Nanobody variants against Parasphingorhabdus CutA

The target was the divalent-cation tolerance protein CutA from Parasphingorhabdus, possibly a single domain of it. The site comprised two helical stretches and nearby loops, with a mixture of charged and hydrophobic side chains.

Target sequence: MTGSLSLIYSTFGSEEEARDVAKTLLLEKLIACANHFPAILSQYEYQGKFHEDREFPVLFKTAPELVKPAGERLLGLHSFDTPAVLHWQVEASNPGYEKWLLGQLIKPPR

Starting nanobody (VHH), 114 residues: QVQLVETGGGLVQPGGSLRLSCTASGFSDDILVMTWYRQAPGKQRELVAVIRVVDNSTNYTDSVRGRFTISRDNTKNMVYLQMNSLKPEDTAVYYCNVLPGSSWGQGTQVTVSS

The predicted pose of the binder on its target:
């Protein structure tokens, strides 16, 4: 019933990489839109040491059926050894936006 | 899994041409796109050209539009990149890829210098 959309979240080590990866996914029509955010501070522990890194988040917008191929491409292009590539489904409150977004995407084979 | 082998790279002078070929094996009927990427030293791998399997539509990064042409041969599971009017900034390792299901191959080196 609900033709829900999907969001994919990842963070990159540079603004240049983030822009290049987003452009690739757009040109392949695996996503319809990428929202780039200002740099964030990422805190974590690794091998008993505290780390702080500057990262560049991007929110990618796509359809649920394209999450797997878009995620696969994203992983293949990402420079991090173990990048965050997270996704969730959402409902669109604006049917015109939903129609536009789905119309930008490659149609998977049946 | 799809296995990919790129060929056709080499050393060429500015203004020259090369044709890259990519042989796919282990392919699946559900391929969405076939693509060429390139990676210059110290840079991220970037898309050069894409061909969508469903309708054979193509797209290119701006720096190669009008100079490069992606094509494919359905009967041989081959994808090609015709590169004309080559410039020094086209120097990179070129990779083909298919989605879903492929890993990156070794690539083929293209070097454009006088």
């Amino acid at each position: 019933m609900t033709g829900s959309l999907s969001l994919i979240y990842s963070t990159f080590g540079s603004e240049e990489e983030a822009r290049d990866v987003a452009k690739t996914l757009l040109l392949e029509k695996l996503i319809a839109c990428a929202n780039h955010f200002p740099a964030i501070l990422s805190q974590y522990e690794y091998q008993g040491k505290f780390h702080e890194d500057r990262e560049f988040p991007v929110l990618f917008k796509t359809a649920p059926e394209l999450v797997k191929p878009a995620g696969e491409r994203l992983l293949g292009l990402h420079s991090f050894d173990t990048p965050a590539v997270l996704h969730w489904q959402v409902e669109a409150s604006n049917p015109g936006y939903e129609k536009w977004l789905l119309g930008q995407l490659i149609k998977p084979p049946r | 899994q799809v296995q990919l082998v790129e060929t056709g790279g080499g050393l060429v002078q500015p203004g020259g041409s090369l044709r890259l070929s990519c042989t796919a094996s282990g392919f699946s009927d559900d391929i969405l796109v076939m693509t060429w990427y390139r990676q210059a030293p110290g840079k991220q791998r970037e898309l050069v050209a894409v061909i969508r399997v469903v309708d054979n539509s193509t797209n290119y990064t701006d720096s190669v539009r009008g100079r490069f042409t992606i094509s494919r041969d359905n009967t041989k599971n081959m994808v090609y990149l015709q590169m004309n009017s080559l410039k020094p900034e086209d120097t990179a390792v070129y990779y083909c890829n298919v989605l879903p299901g492929s890993s990156w191959g070794q690539g083929t080196q293209v070097t454009v210098s006088s």

All structures and binding effects here were model predictions and should not be taken as experimental findings. Numbering ran sequentially along each chain, without an antibody scheme. A script chose the mutations, all in the binder, and each variant was built on and compared with the best design so far, called the reference.

In the starting model, the binder's framework residues Tyr37 and Leu47 lay against the CutA helix carrying Thr24, Leu27 and Glu28. CDR3 met the helix carrying Pro69, Glu72 and Arg73, while CDR1 and CDR2 reached the target's tail, Ile106 to Pro109.

For p.Gly101Ile, the predicted binding verdict was much worse. Gly101, in CDR3, had hydrogen-bonded through its backbone to the target's Glu72, and with isoleucine the complex could not be modelled with confidence. A bulky, β-branched side chain may have been incompatible with the loop's shape. The starting design remained the reference.

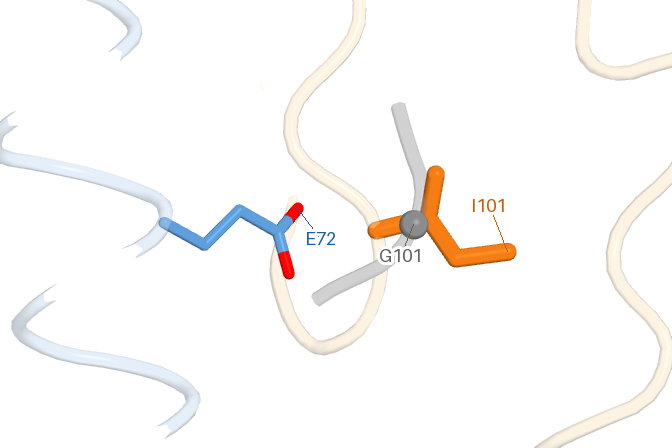
The p.Gly101Ile variant laid onto the earlier pose near Glu72, with the old side chain gray, the new one orange and target residues blue. Throughout, dashed lines are the polar contacts of just the one model drawn; the text follows the consensus of the predictions, so the two can differ.

Once p.Arg52Ala and p.Val54Ala were made in CDR2, the predicted interaction was strengthened. Arg52 had packed against CutA's Lys29 and Ile106, placing two positive charges close together. Ala52 kept the Ile106 contact without that repulsion, a plausible source of the gain. Ala54 grazed the target's tail, where valine had made no steady contact, and the binder's Asn59 gained a hydrogen bond to the backbone of CutA's Leu27. Both mutations entered the reference, their separate contributions unknown.

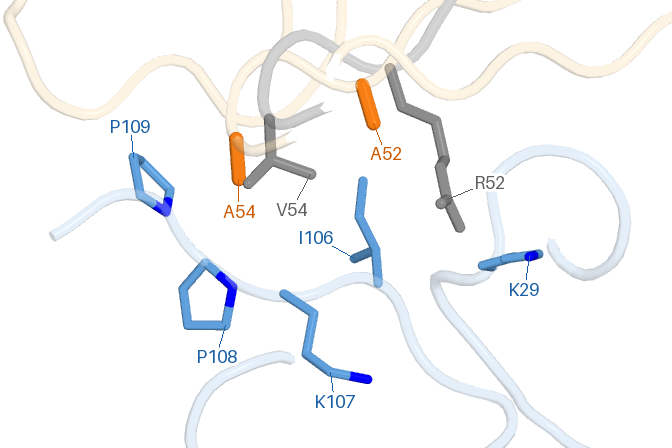
Mutations p.Arg52Ala and p.Val54Ala with target residues Lys29 and Ile106 to Pro109.

The CDR3 pair p.Leu99Phe and p.Ser102Thr, compared with the reference, was predicted to reduce affinity sharply. Phe99 touched the same target residues as leucine (Leu30, Pro69, Glu72 and Arg73), while Thr102 lost serine's faint contact with Glu72. The binder's Tyr37 stopped packing against CutA's Thr24 and Arg73, and its Asn97 lost a hydrogen bond to Arg73. The larger ring may have displaced its neighbours, though threonine could have contributed. Neither was kept.

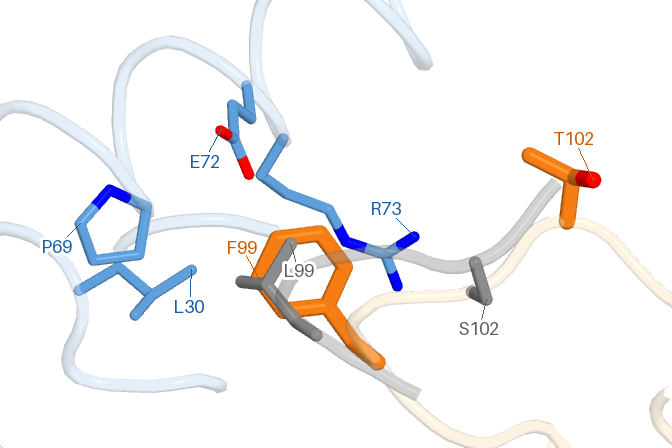
Mutations p.Leu99Phe and p.Ser102Thr with target residues Leu30, Pro69, Glu72 and Arg73.

The sequence containing p.Asn97Leu and p.Ser102Asp was predicted to bind more loosely. In CDR3, Asn97 had hydrogen-bonded to the target's Arg73, which leucine, lacking a polar group, could only brush. Asp102 found no steady partner, and its charge may have been unwelcome near CutA's Glu72. The reference stayed unchanged.

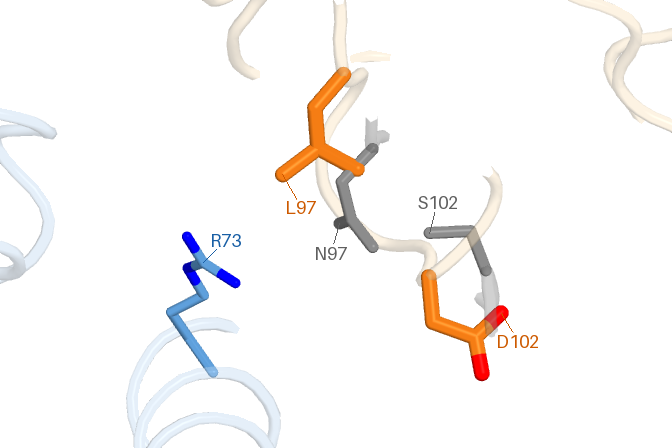
Mutations p.Asn97Leu and p.Ser102Asp with the target's Arg73.

What p.Leu99Val with p.Gly101Arg did to predicted binding was reduce it. The shorter Val99 still reached CutA's Leu30 and Arg73 but no longer Pro69 or Glu72. Arg101 exchanged glycine's backbone hydrogen bond to Glu72 for a marginal contact, forming no salt bridge despite the opposite charges. The binder's Tyr37 also let go of the target's Arg73, and the pair was dropped.

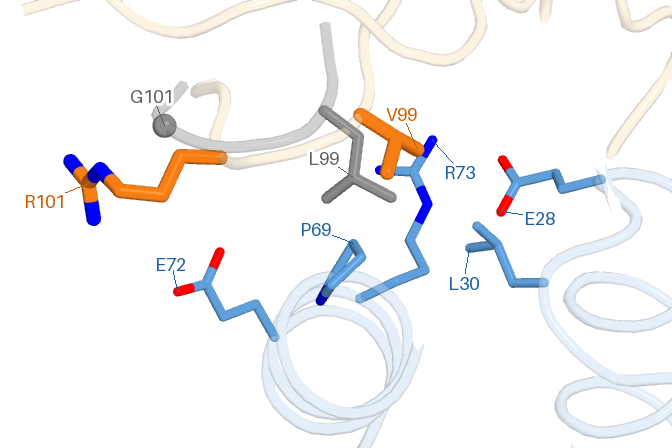
Mutations p.Leu99Val and p.Gly101Arg with target residues Glu28, Leu30, Pro69, Glu72 and Arg73.

Relative to the reference, p.Val33Gly with p.Ser102Asn seemed to favor complex formation in the model. Val33, in CDR1, had only skimmed CutA's Glu28, Arg73 and Ile106, and glycine retained a light touch on Ile106. Asn102 hydrogen-bonded to the target's Arg73, where serine had merely grazed Glu72. The binder's Leu32 gained packing against CutA's Leu66 while losing Pro109, and its Ala54 settled against Lys107. Less bulk at 33 and a longer polar side chain at 102 may both have helped, and the two were carried forward together.

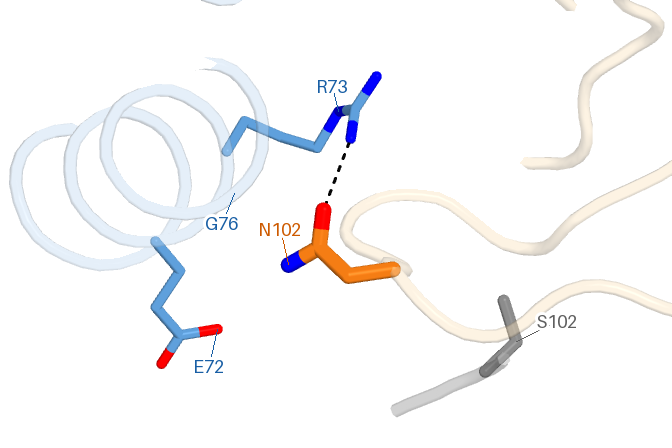
Mutation p.Ser102Asn, with the old binder laid onto the new pose, near target residues Glu72, Arg73 and Gly76.

For p.Gly101Ser, the predicted verdict was improved binding. By this stage the backbone of Gly101 was hydrogen-bonded to CutA's Arg73. Serine gave up that bond and made little contact, although the neighbouring Asn102 gained packing against Arg73. The contacts did not clearly explain the gain; a small side chain may have steadied the loop where isoleucine had not fitted. Ser101 joined the reference.

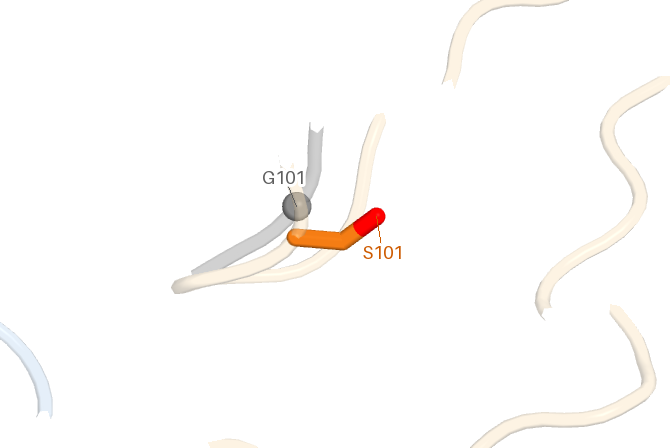
Mutation p.Gly101Ser, with no target residue close enough to be drawn.

Once p.Pro100Glu was made, the modelled interaction was undermined. Pro100, in CDR3, had rested against the target's Pro69, Glu72 and Arg73, whereas glutamate only brushed Glu72, a residue of like charge. The binder's Leu99 and Asn102 also lost their packing against Arg73. Proline's rigid ring probably both supplied contact surface and held its neighbours in position, and it was retained.

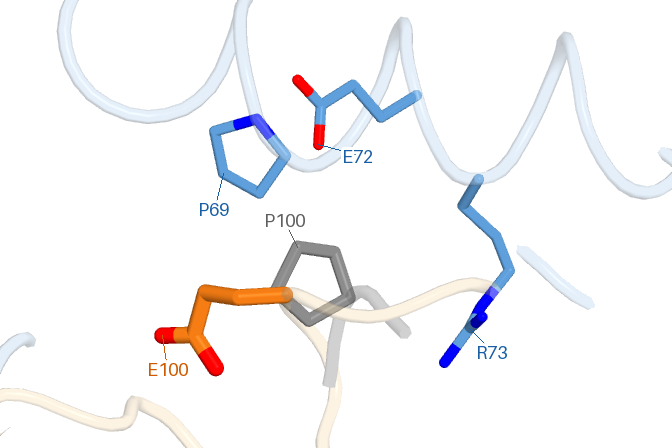
Mutation p.Pro100Glu with target residues Pro69, Glu72 and Arg73.

The combination of p.Ala54Val and p.Leu99Phe was predicted to reduce affinity greatly against the reference. Val54 packed against CutA's Lys107 as alanine had, and Phe99 added the target's Leu30 and Ile106 to leucine's contacts with Glu28 and Arg73. However, the binder's Asp55 lost its salt bridge to Lys107, and its Leu32 lost CutA's Leu66. The added bulk may have shifted the binder at the expense of better interactions. Both mutations were discarded.

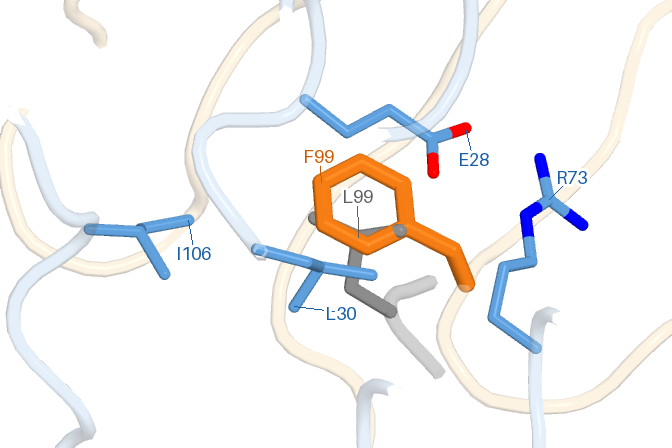
Mutation p.Leu99Phe with target residues Glu28, Leu30, Arg73 and Ile106.

The sequence containing p.Asp55Gly and p.Ser101Trp bound far more loosely in the prediction. Glycine removed the CDR2 salt bridge to the target's Lys107, and Trp101 made no steady contact in place of serine's light one with Arg73. The binder's Leu99 and Pro100 both came away from Arg73. The missing charge, a disturbed CDR3 or both could have been responsible, and the reference stood.

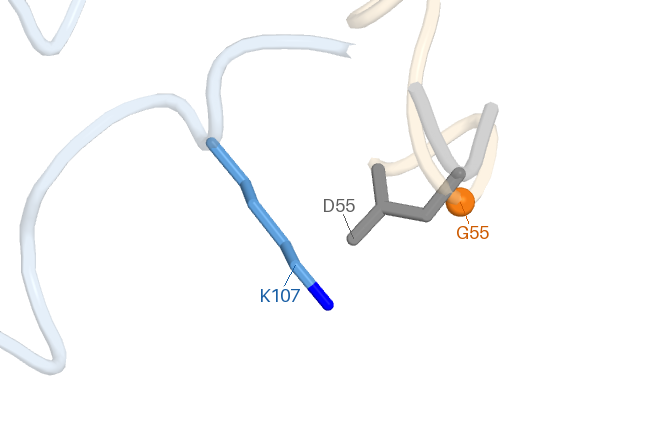
Mutation p.Asp55Gly with the target's Lys107.

What p.Asp30Met with p.Pro100Asn did to computed binding was reduce it severely. In CDR1, Met30 just reached CutA's Pro109, where aspartate had had no steady partner. Asn100 hydrogen-bonded to the target's Glu72 and the backbone of Pro69 but lacked proline's packing against Arg73. The binder's Leu99 lost Arg73 too, and its Leu32 lost CutA's Leu66 and Ile106. New hydrogen bonds apparently did not repay the lost packing, and neither mutation was kept.

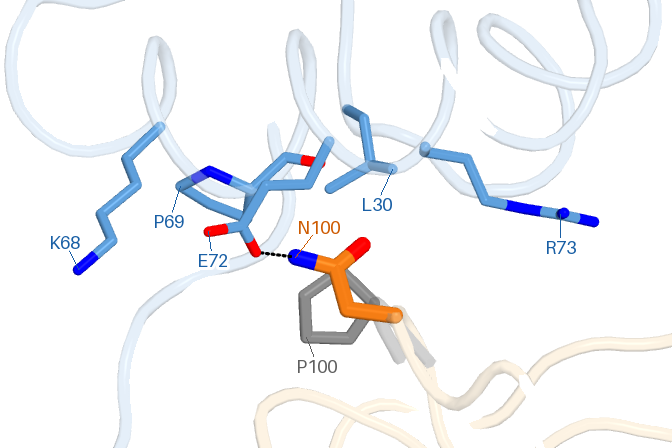
Mutation p.Pro100Asn with target residues Leu30, Lys68, Pro69, Glu72 and Arg73.

Relative to the reference, p.Gly33Arg seemed to strongly disfavor complex formation in the model. Gly33 had lightly touched the target's Ile106, and with arginine no reliable binding arrangement emerged. A position that had accepted valine and glycine probably lacked room for a long, charged side chain. Glycine stayed.

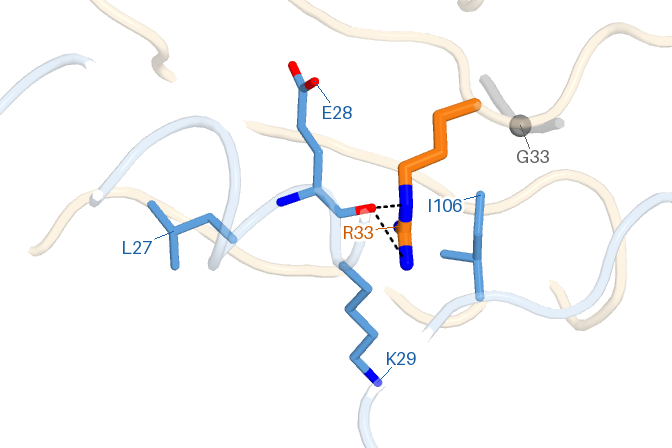
Mutation p.Gly33Arg with target residues Leu27, Glu28, Lys29 and Ile106.

For p.Leu32Phe, the predicted verdict was roughly steady binding. Leu32, in CDR1, had sat against a hydrophobic patch formed by CutA's Leu66, Pro69, Ile106 and Pro108. Phenylalanine kept those contacts and extended to Pro109. The patch appeared to accept either side chain without rewarding the extra size, so leucine remained in the reference.

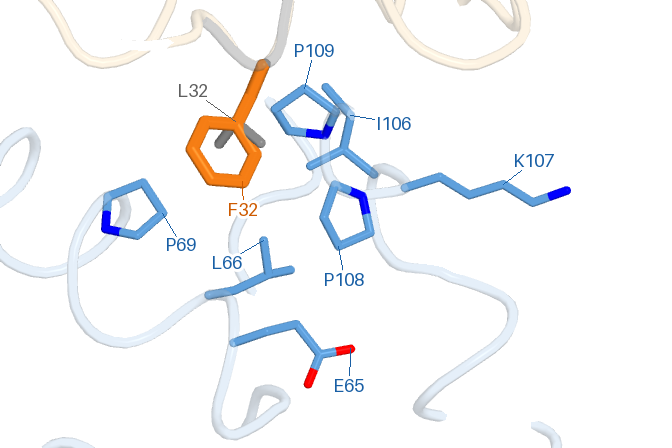
Mutation p.Leu32Phe with target residues Glu65, Leu66, Pro69 and Ile106 to Pro109.

Once p.Asp55Trp and p.Asn59Gln were made in CDR2, the predicted interaction was badly undermined. Trp55 packed against the target's Lys107 but could not replace aspartate's salt bridge. Asn59 had hydrogen-bonded to the backbone of CutA's Leu27 and packed against Lys29, whereas the longer glutamine only skimmed them. Either polar loss might have mattered, and the binder's Leu99 and Pro100 also lost the target's Arg73. The pair was not adopted.

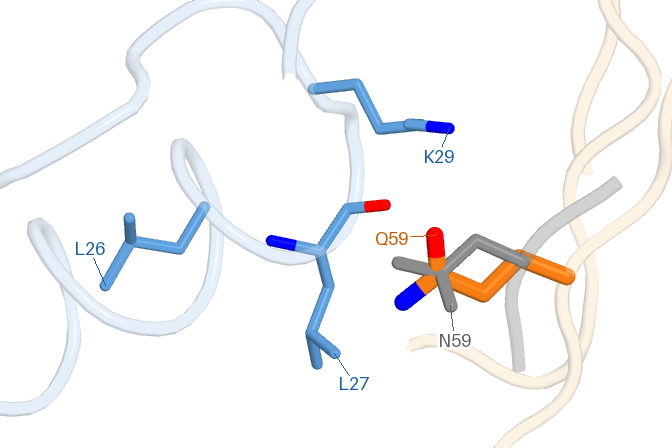
Mutation p.Asn59Gln with target residues Leu26, Leu27 and Lys29.

The pair p.Pro100Glu and p.Ser101His, compared with the reference, was predicted to reduce affinity. Glu100 kept only a faint contact with CutA's Pro69. The backbone of His101 hydrogen-bonded to the target's Arg73, which serine had only grazed, but the binder's Leu99 and Asn102 again stopped packing there. The outcome resembled that of p.Pro100Glu alone, suggesting that histidine did not make up for the missing proline. The reference was retained.

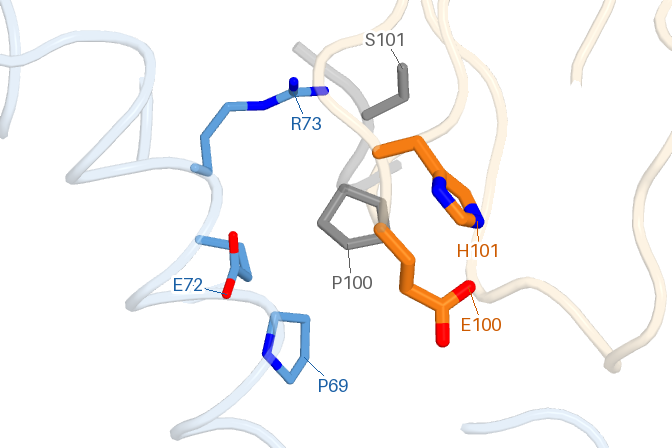
Mutations p.Pro100Glu and p.Ser101His with target residues Pro69, Glu72 and Arg73.

The sequence containing p.Leu99Arg and p.Ser101Ala was predicted to bind much more loosely. Arg99 kept leucine's packing partners and added a salt bridge to CutA's Glu28, while Ala101 grazed Arg73 as serine had. Elsewhere the binder lost the Tyr37 hydrogen bond to the target's Arg73 and the Asp55 salt bridge to Lys107. A positive charge beside Arg73 may have cost more than the new bridge returned, although the alanine's effect was not isolated. Neither mutation was kept.

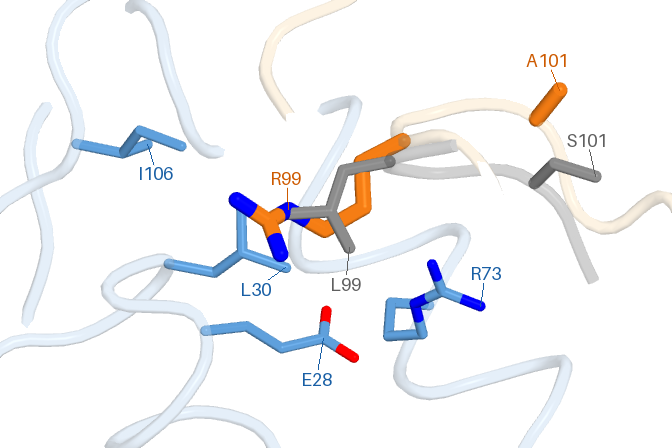
Mutations p.Leu99Arg and p.Ser101Ala with target residues Glu28, Leu30, Arg73 and Ile106.

The best design overall carried p.Val33Gly, p.Arg52Ala, p.Val54Ala, p.Gly101Ser and p.Ser102Asn. Its predicted binding was far better than that of the start, and its interface was modelled with confidence.

Final sequence: QVQLVETGGGLVQPGGSLRLSCTASGFSDDILGMTWYRQAPGKQRELVAVIAVADNSTNYTDSVRGRFTISRDNTKNMVYLQMNSLKPEDTAVYYCNVLPSNSWGQGTQVTVSS

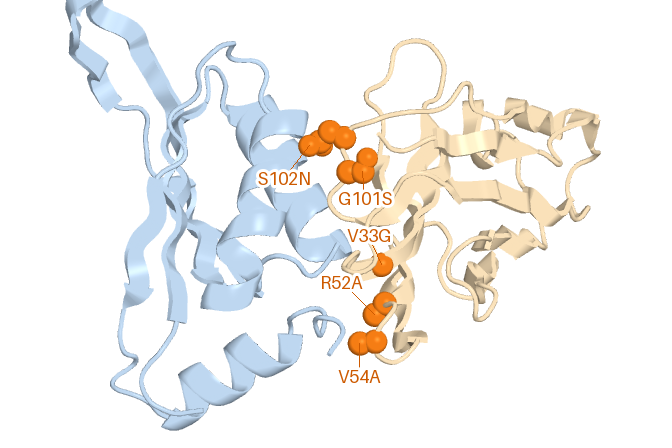
The whole final complex, with the target pale blue, the binder pale orange and side chains that differ from the start as orange spheres.

The predictions favored a binder that surrounded CutA's Arg73, with packing from Leu99 and Pro100 and hydrogen bonds from Tyr37 and Asn102. The binder's Tyr37 and Leu47 also engaged the target's Glu28, though neither was varied. Toward the target's tail, the models favored leucine or phenylalanine at binder position 32 on the hydrophobic patch, alanines at 52 and 54, and Asp55 opposite Lys107. The binder's Asn59 supplied a short amide for the backbone of CutA's Leu27. Small residues suited binder positions 33 and 101, with glycine and serine respectively doing best.

The predictions disfavored arginine at 33, isoleucine at 101 and glutamate in place of Pro100. With less certainty, because these mutations came in pairs, they also argued against replacing the binder's Leu99 or Asp55 and against a positive charge near CutA's Lys29. Extra hydrogen bonds or salt bridges brought no predicted benefit when existing interactions around the target's Arg73 were lost.